Engineer: A tyrosine on a helix of our target, an excisionase from Enterobacterales, lies where the CDR1 and CDR3 loops of a nanobody meet. I have both sequences.

The target is MINLDCIPISAYCQYTGESVEAINKRLQRQFWIEGVHVLKVNGAKERWIDLVEVSKWARRNKMNLSSLGG

The starting nanobody is EVQLVESGGGLVQAGGSLRLFCAASGFTDFIILMAWLRQAPGKRREWVAMILPSGTTFYADSVKDRFTISRDNAKNTVSLQMNSLKPEDTAIYFCAAISIRSPSSLRFKRHWGQGTQVTVSS

Predicted starting complex, target first:
Amino acid sequence: MINLDCIPISAYCQYTGESVEAINKRLQRQFWIEGVHVLKVNGAKERWIDLVEVSKWARRNKMNLSSLGG
Amino acid sequence: EVQLVESGGGLVQAGGSLRLFCAASGFTDFIILMAWLRQAPGKRREWVAMILPSGTTFYADSVKDRFTISRDNAKNTVSLQMNSLKPEDTAIYFCAAISIRSPSSLRFKRHWGQGTQVTVSS
Repeated sequence: MINLDCIPISAYCQYTGESVEAINKRLQRQFWIEGVHVLKVNGAKERWIDLVEVSKWARRNKMNLSSLGG
Repeated sequence: EVQLVESGGGLVQAGGSLRLFCAASGFTDFIILMAWLRQAPGKRREWVAMILPSGTTFYADSVKDRFTISRDNAKNTVSLQMNSLKPEDTAIYFCAAISIRSPSSLRFKRHWGQGTQVTVSS
């Protein structure tokens, strides 16, 4: 388990106001990558968001959340 | 300057209880969660419990049903009630926070306390 680099997907959604569906669409469109930005942790019921990778992605792509749509 | 100050650590017998406290000050950013982590001798630091501003909590499997994270209504203090302590709970416990300057920035900052020692003897 990484030191606060990752948080549960539900925590991320509560903070950002995004739905899980919006994140799933981002993965489907390959803007985010399974195993990179969104992690399945062994034994965990919910997926986790890698905050380090999300930050890198945002800076590299010069995007904000509103430009991606739901 | 952001500061996190832990207290409440000490020596306790197995089966006993301790309550840790974390006082946060100096934040100008939004705090998106607060957490407790621990580091046992020879092991990597691991998360223990997290709490969101909404009051939603998350626990590592190893402490579920024994530890309770809570926050003060003032939202500047977070505590960890540790019950049914085991020798394997012996570690330095760190208070931590994640903050962000604005909701849309996706620039997450980590803040760490100095740690407080918890020792559980058999």

How do they fit together?

Analyst: That tyrosine is Y15, with each chain numbered sequentially rather than by an antibody scheme. The binder's I32, I100 and F108 gather around it. Binder framework and CDR3 residues cover the target's L4, CDR2 lies over its P8, A11 and W48, and binder R110 forms a salt bridge with target D5. All structures and binding outcomes here are computer predictions, not measurements. Each variant is compared with the parent sequence, the best design up to that point.

Engineer: What happens with F58Y and S99T in the binder?

Analyst: The pair is computed to be neutral, so the parent sequence stays. In CDR2, F58 rests against target P8. Tyrosine keeps that contact, reaches target A11, and hydrogen bonds to target S10 and the A11 backbone. Position 99 in CDR3 has no lasting contact either way. Binder S102 loses its backbone hydrogen bond to target Y15, which may offset the gain.

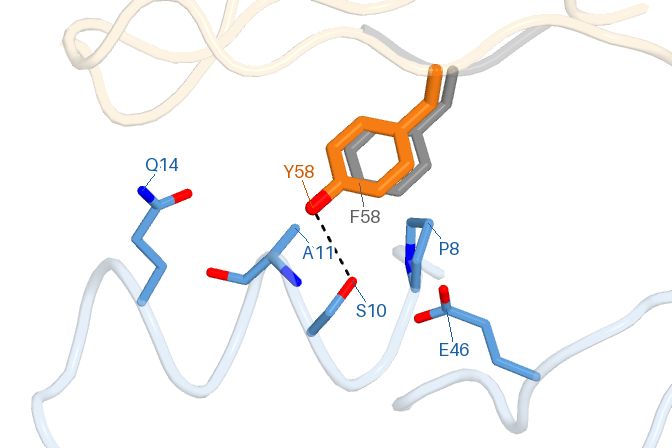
F58Y near target P8, S10 and A11, with the old side chain gray, the new one orange and target residues blue. Only one of the repeated predictions is pictured each time, with dashes for its possible hydrogen bonds; the text goes by what most predictions agree on, which may be fewer bonds.

Engineer: And S54Q with L106E?

Analyst: Predicted binding is about the same, and neither change is kept. S54 in CDR2 hydrogen bonds to target Q14, while L106 in CDR3 lies against target A58 and L65 and bonds through its backbone to S55. A charge seems ill suited to that nonpolar patch, but the variant has no reliable structure, so the tolerance is unexplained.

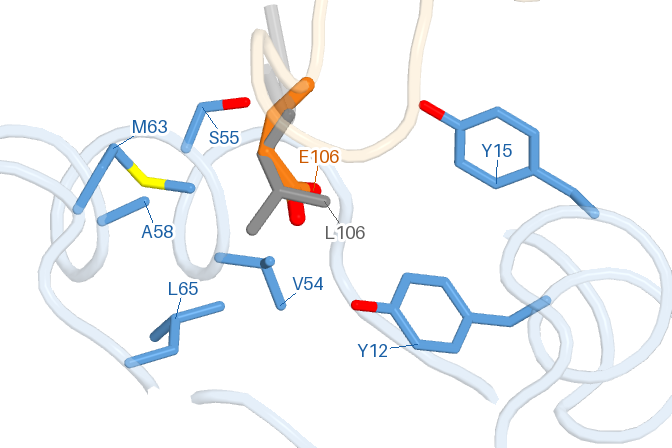
L106E beside target S55, A58 and L65.

Engineer: How about A96Y and R110K, both in CDR3?

Analyst: That variant is computed to be unfavorable and is dropped. A96 only grazes target L4, and R110 pairs with target D5. The new side chains cannot be placed with confidence. Tyrosine may be too bulky, or lysine, though still positive, may fail to reproduce arginine's broader hydrogen bonding.

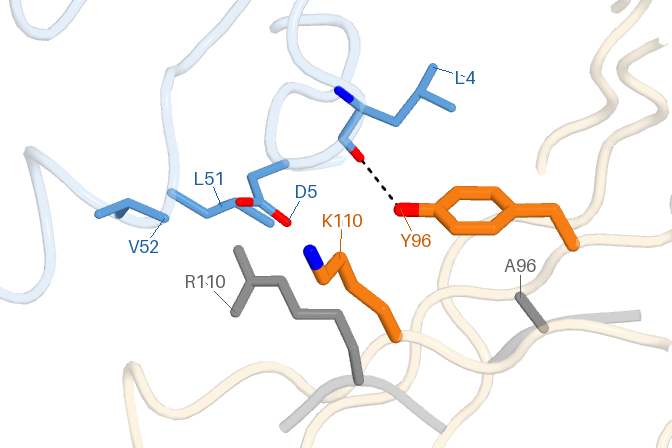
R110K and A96Y with target L4, D5 and L51.

Engineer: Suppose R110S comes with I98L.

Analyst: The computed effect is neutral, leaving the parent sequence in place. Leucine at CDR3 position 98 touches target L4 and L51, as isoleucine does. S110 trades the salt bridge for a hydrogen bond to target N3. In the binder framework, R45 and W112 gain contact with target I2, while W47 loses target M1. These exchanges may roughly cancel.

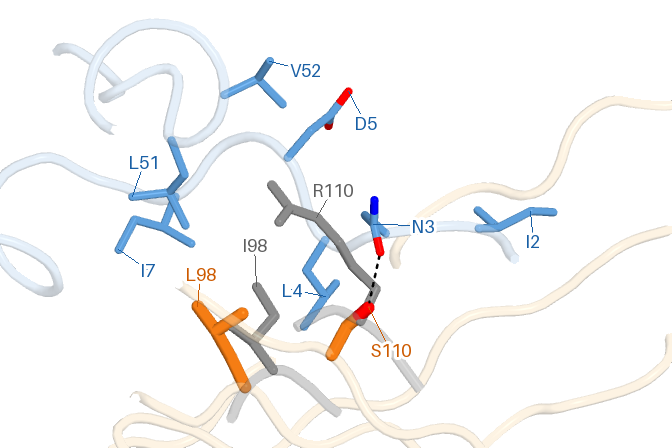
R110S and I98L among target N3, L4, D5 and L51.

Engineer: What do L52N and A96R do?

Analyst: Together they are computed to be unfavorable, so both are discarded. L52 in CDR2 covers target A11, a small nonpolar surface that asparagine probably suits less well. Arginine at 96 would bring bulk and charge close to target L4. Either could be responsible, and the variant's geometry is uncertain.

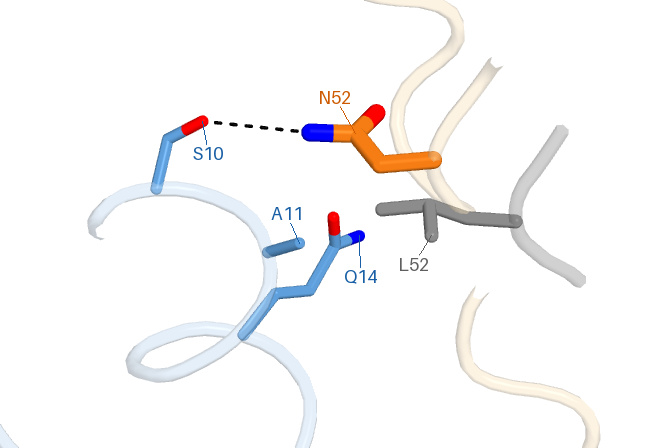
L52N next to target S10, A11 and Q14.

Engineer: What about I98L with S104P?

Analyst: This combination is computed to be favorable and becomes the parent sequence. L98 retains target L51 but gives up L4. In CDR3, S104 has no stable contact, whereas proline brushes target Y15, L65 and S66. Binder A35 loosens against target L4, and binder S102 loses its bond to Y15. The contacts alone don't explain the gain. Proline may help by restricting the loop's shape, though its effect isn't isolated.

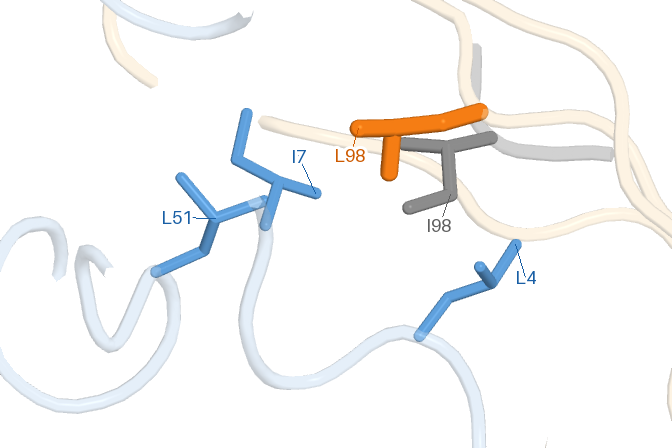
I98L with target L4, I7 and L51.

Engineer: From there, how do F30L and T56V fare?

Analyst: They are computed to be unfavorable and aren't carried forward. In the parent sequence, F30 of CDR1 leans on target Y15, and T56 of CDR2 lightly meets target Q14. Without a dependable structure, I can only infer that leucine gives up useful contact between aromatic rings, or that valine removes a hydroxyl suited to a polar neighbor.

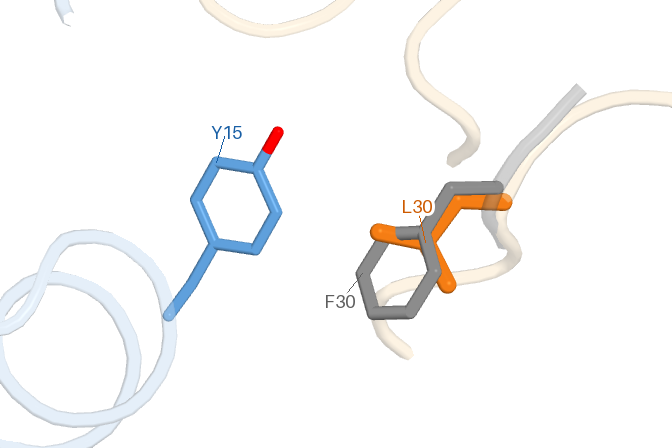
F30L beside target Y15.

Engineer: And A35V with M50F?

Analyst: An unfavorable result is computed, so the parent sequence holds. A35 in CDR1 sits at the edge of target L4, and M50 in CDR2 fits against target P8 and W48. Methionine can bend to follow a surface, as a rigid ring cannot, and valine needs more room than alanine. Crowding is plausible, but the new arrangement is unresolved.

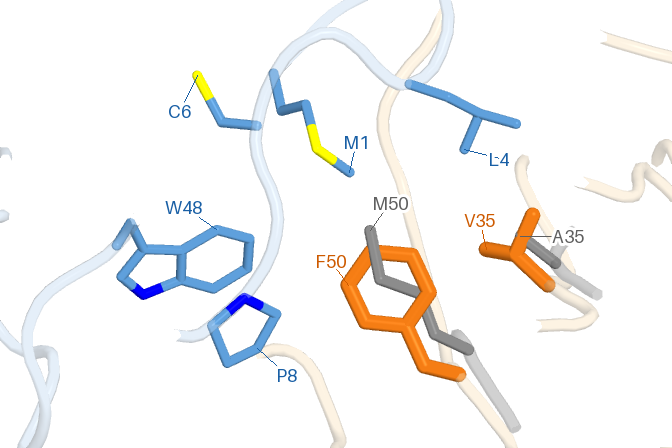
M50F and A35V near target L4, P8 and W48.

Engineer: What is predicted for A35F and F108Y?

Analyst: They are computed to be strongly unfavorable and are set aside. F108 in CDR3 spans target Y15 and L51, where an added hydroxyl might be buried without a partner. A ring replacing A35, which just reaches target L4, might overfill that space. No trustworthy structure separates these explanations.

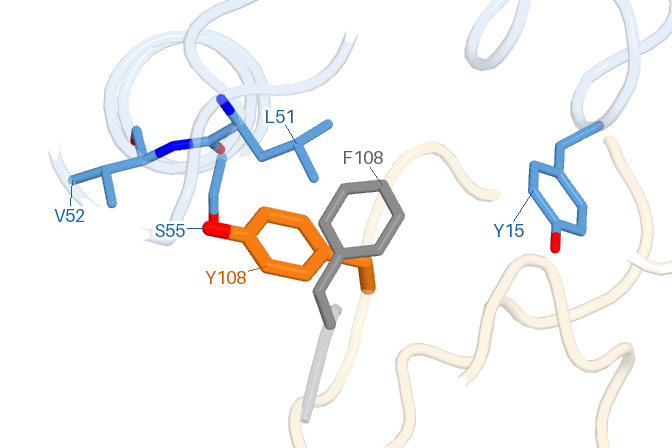
F108Y among target Y15, L51 and S55.

Engineer: How does F58Y do alongside P104G?

Analyst: The variant is computed to be favorable, and both changes enter the parent sequence. Y58 preserves phenylalanine's contacts with target P8 and A11 and adds hydrogen bonds to S10 and the A11 backbone. G104 replaces proline's glancing contacts with a hydrogen bond between its backbone and that of target L65. Both could contribute, and since F58Y with S99T is neutral, tyrosine can't simply take the credit.

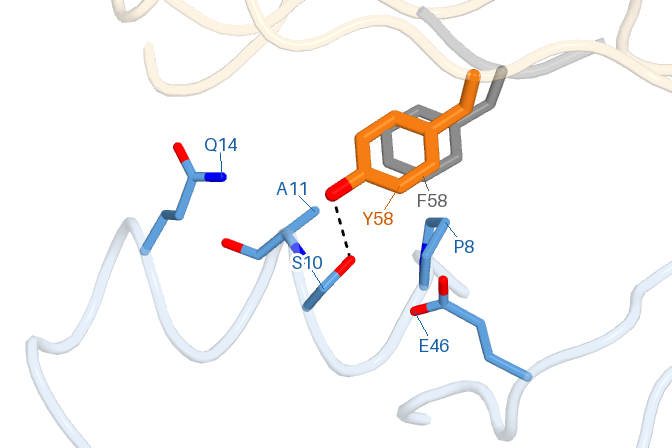
F58Y facing target P8, S10 and A11.

Engineer: What about L33E and F108L?

Analyst: These are computed to be highly unfavorable, and neither is retained. L33 in CDR1 nestles against target L4 and I7, so glutamate would probably have to shed water with no opposite charge to compensate. Leucine at 108 may also span target Y15 and L51 less well than phenylalanine. Both ideas rest on the old contacts, because the new ones are uncertain.

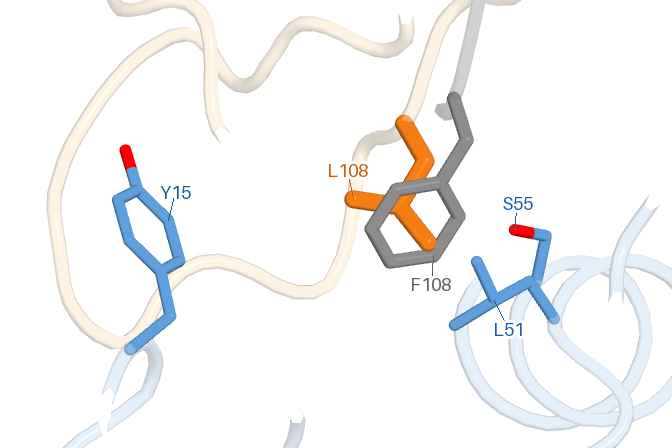
F108L with target Y15, L51 and S55.

Engineer: And L98W with L106Y?

Analyst: By a wide margin, that pair is computed to be unfavorable, so both leucines stay. L98 meets target L51, while L106 fits against target V54, A58 and L65 and bonds through its backbone to S55. Large aromatic groups may not fit between CDR3 and that target helix, although their placement is unclear.

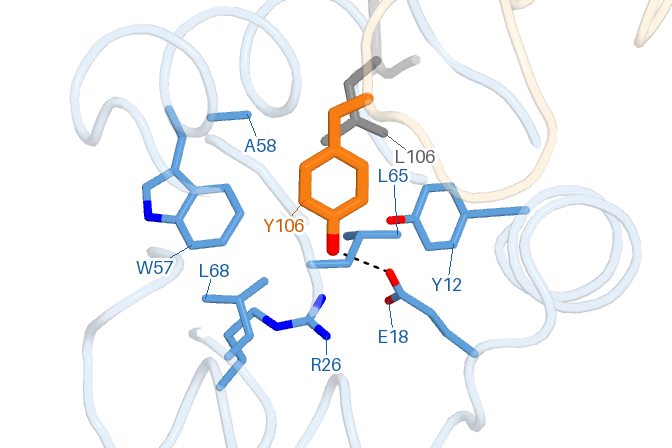
L106Y near target Y12, W57, A58 and L65.

Engineer: What follows from G104F and R110S?

Analyst: This variant is computed to be unfavorable and is left behind. F104 lies against target L65 but lacks glycine's backbone bond. In this parent sequence, R110 pairs with target D5, rests on L4 and hydrogen bonds to the backbone of N3 and L4, whereas serine merely skims L4. Binder L33, R44 and W47 also lose contact with target L4, I2 and M1, respectively. A looser hold on the target's N-terminus may matter, though R110S is tolerated in its earlier pairing with I98L.

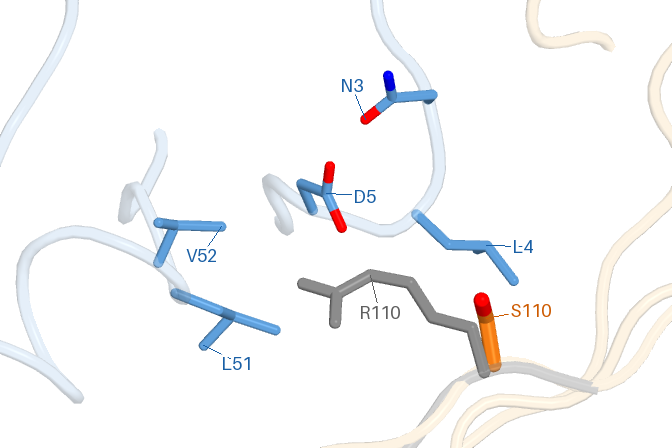
R110S beside target N3, L4 and D5.

Engineer: How about I100S with G104P?

Analyst: They are computed to be strongly favorable, giving a new parent sequence. I100 in CDR3 offers target Y15 only nonpolar contact, while serine both touches it and hydrogen bonds to it. P104 gives up the backbone bond to target L65 and settles against T16. Binder F30 and P103 now press on Y15, and binder S102 regains its backbone bond there. Contacts from binder R44, W47 and L106 to target I2, M1 and L65 disappear. The two changes may jointly reshape the loop around Y15, outweighing those losses.

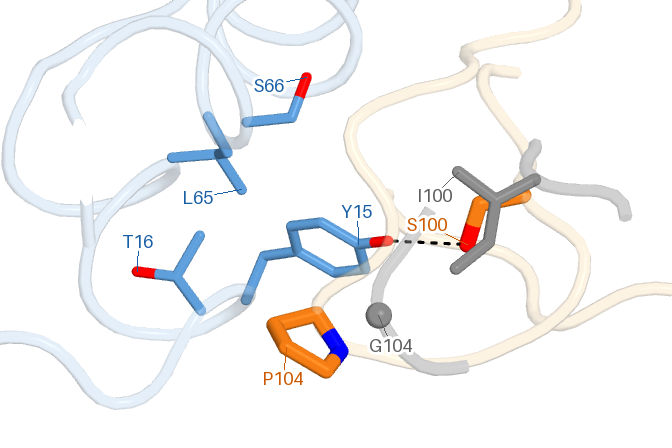
G104P and I100S with target Y15, T16 and L65.

Engineer: What do Y58F and R110T do?

Analyst: The computed effect is unfavorable, so Y58 and R110 remain. F58 still covers target P8 and A11 but has no hydroxyl to bond with S10 or the A11 backbone. T110 touches target L4 but loses the D5 salt bridge and the bonds to the N3 and L4 backbone. Binder K64 no longer sits near the like charge of target K45, but any relief apparently falls short of the lost polar contacts.

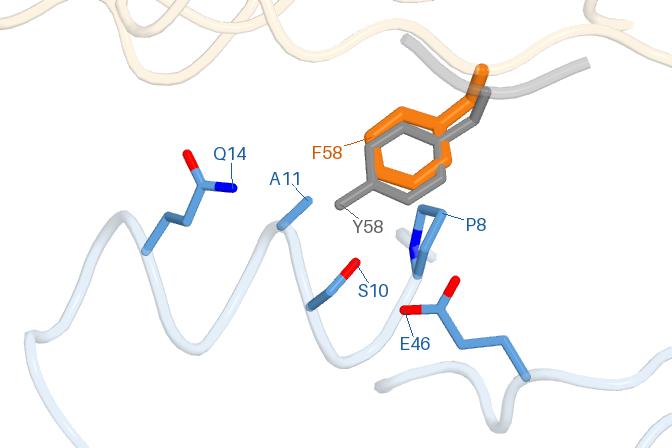
Y58F next to target P8, S10 and A11.

Engineer: And A35W with A97V?

Analyst: That pair is computed to be unfavorable and isn't adopted. Despite its size, W35 only grazes target L4, as alanine does. In CDR3, V97 loses alanine's faint contact with the same residue, and binder W112 parts from target N3. The added bulk may disturb the nanobody's own packing while adding little interface.

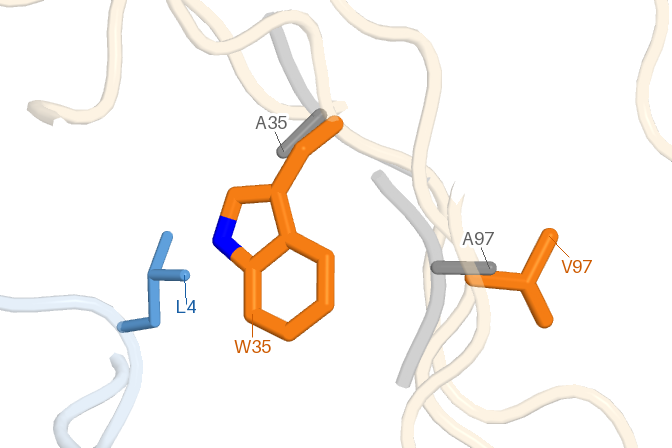
A35W and A97V near target L4.

Engineer: Which design ranks highest overall?

Analyst: The one carrying F58Y, I98L, I100S and S104P relative to the start. It is computed to be far more favorable than the starting nanobody, with a confidently predicted interface.

Its sequence is EVQLVESGGGLVQAGGSLRLFCAASGFTDFIILMAWLRQAPGKRREWVAMILPSGTTYYADSVKDRFTISRDNAKNTVSLQMNSLKPEDTAIYFCAALSSRSPPSLRFKRHWGQGTQVTVSS

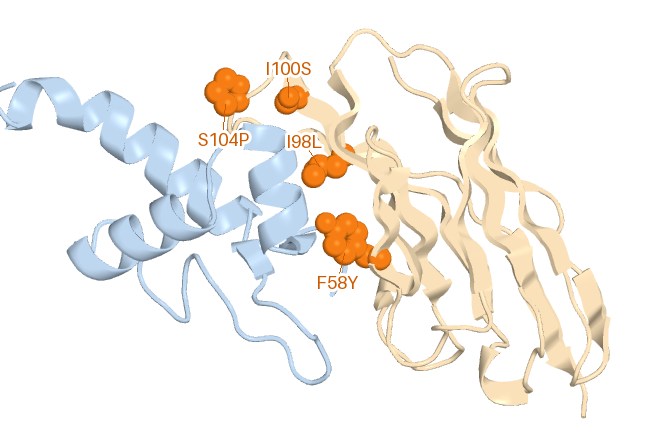
The whole final complex, with the target pale blue, the binder pale orange and side chains that differ from the start as orange spheres.

Engineer: So what does this target want from a binder?

Analyst: The predictions favor enclosing target Y15 with both nonpolar surface and hydrogen bonds. Binder F30, I32, P103 and F108 supply the surface, while a small polar S100 and the backbone at 102 and 105 supply the bonds, with P104 alongside on target T16. They also favor moderately sized hydrophobic side chains: binder L33 on target I7, L37 on L4, M50 on P8 and W48, L52 on A11, L98 on L51, and L106 on V54 and A58. For polar anchors, they favor tyrosine at binder 58, reaching target S10 and the A11 backbone, and arginine at binder 110, reaching target D5 and the nearby backbone.

The predictions disfavor variants that enlarge binder A35 or A96, put large rings at 98 and 106, make 33 or 52 polar, or replace F30 or F108. Because the changes come in pairs, each preference at a single position remains an inference.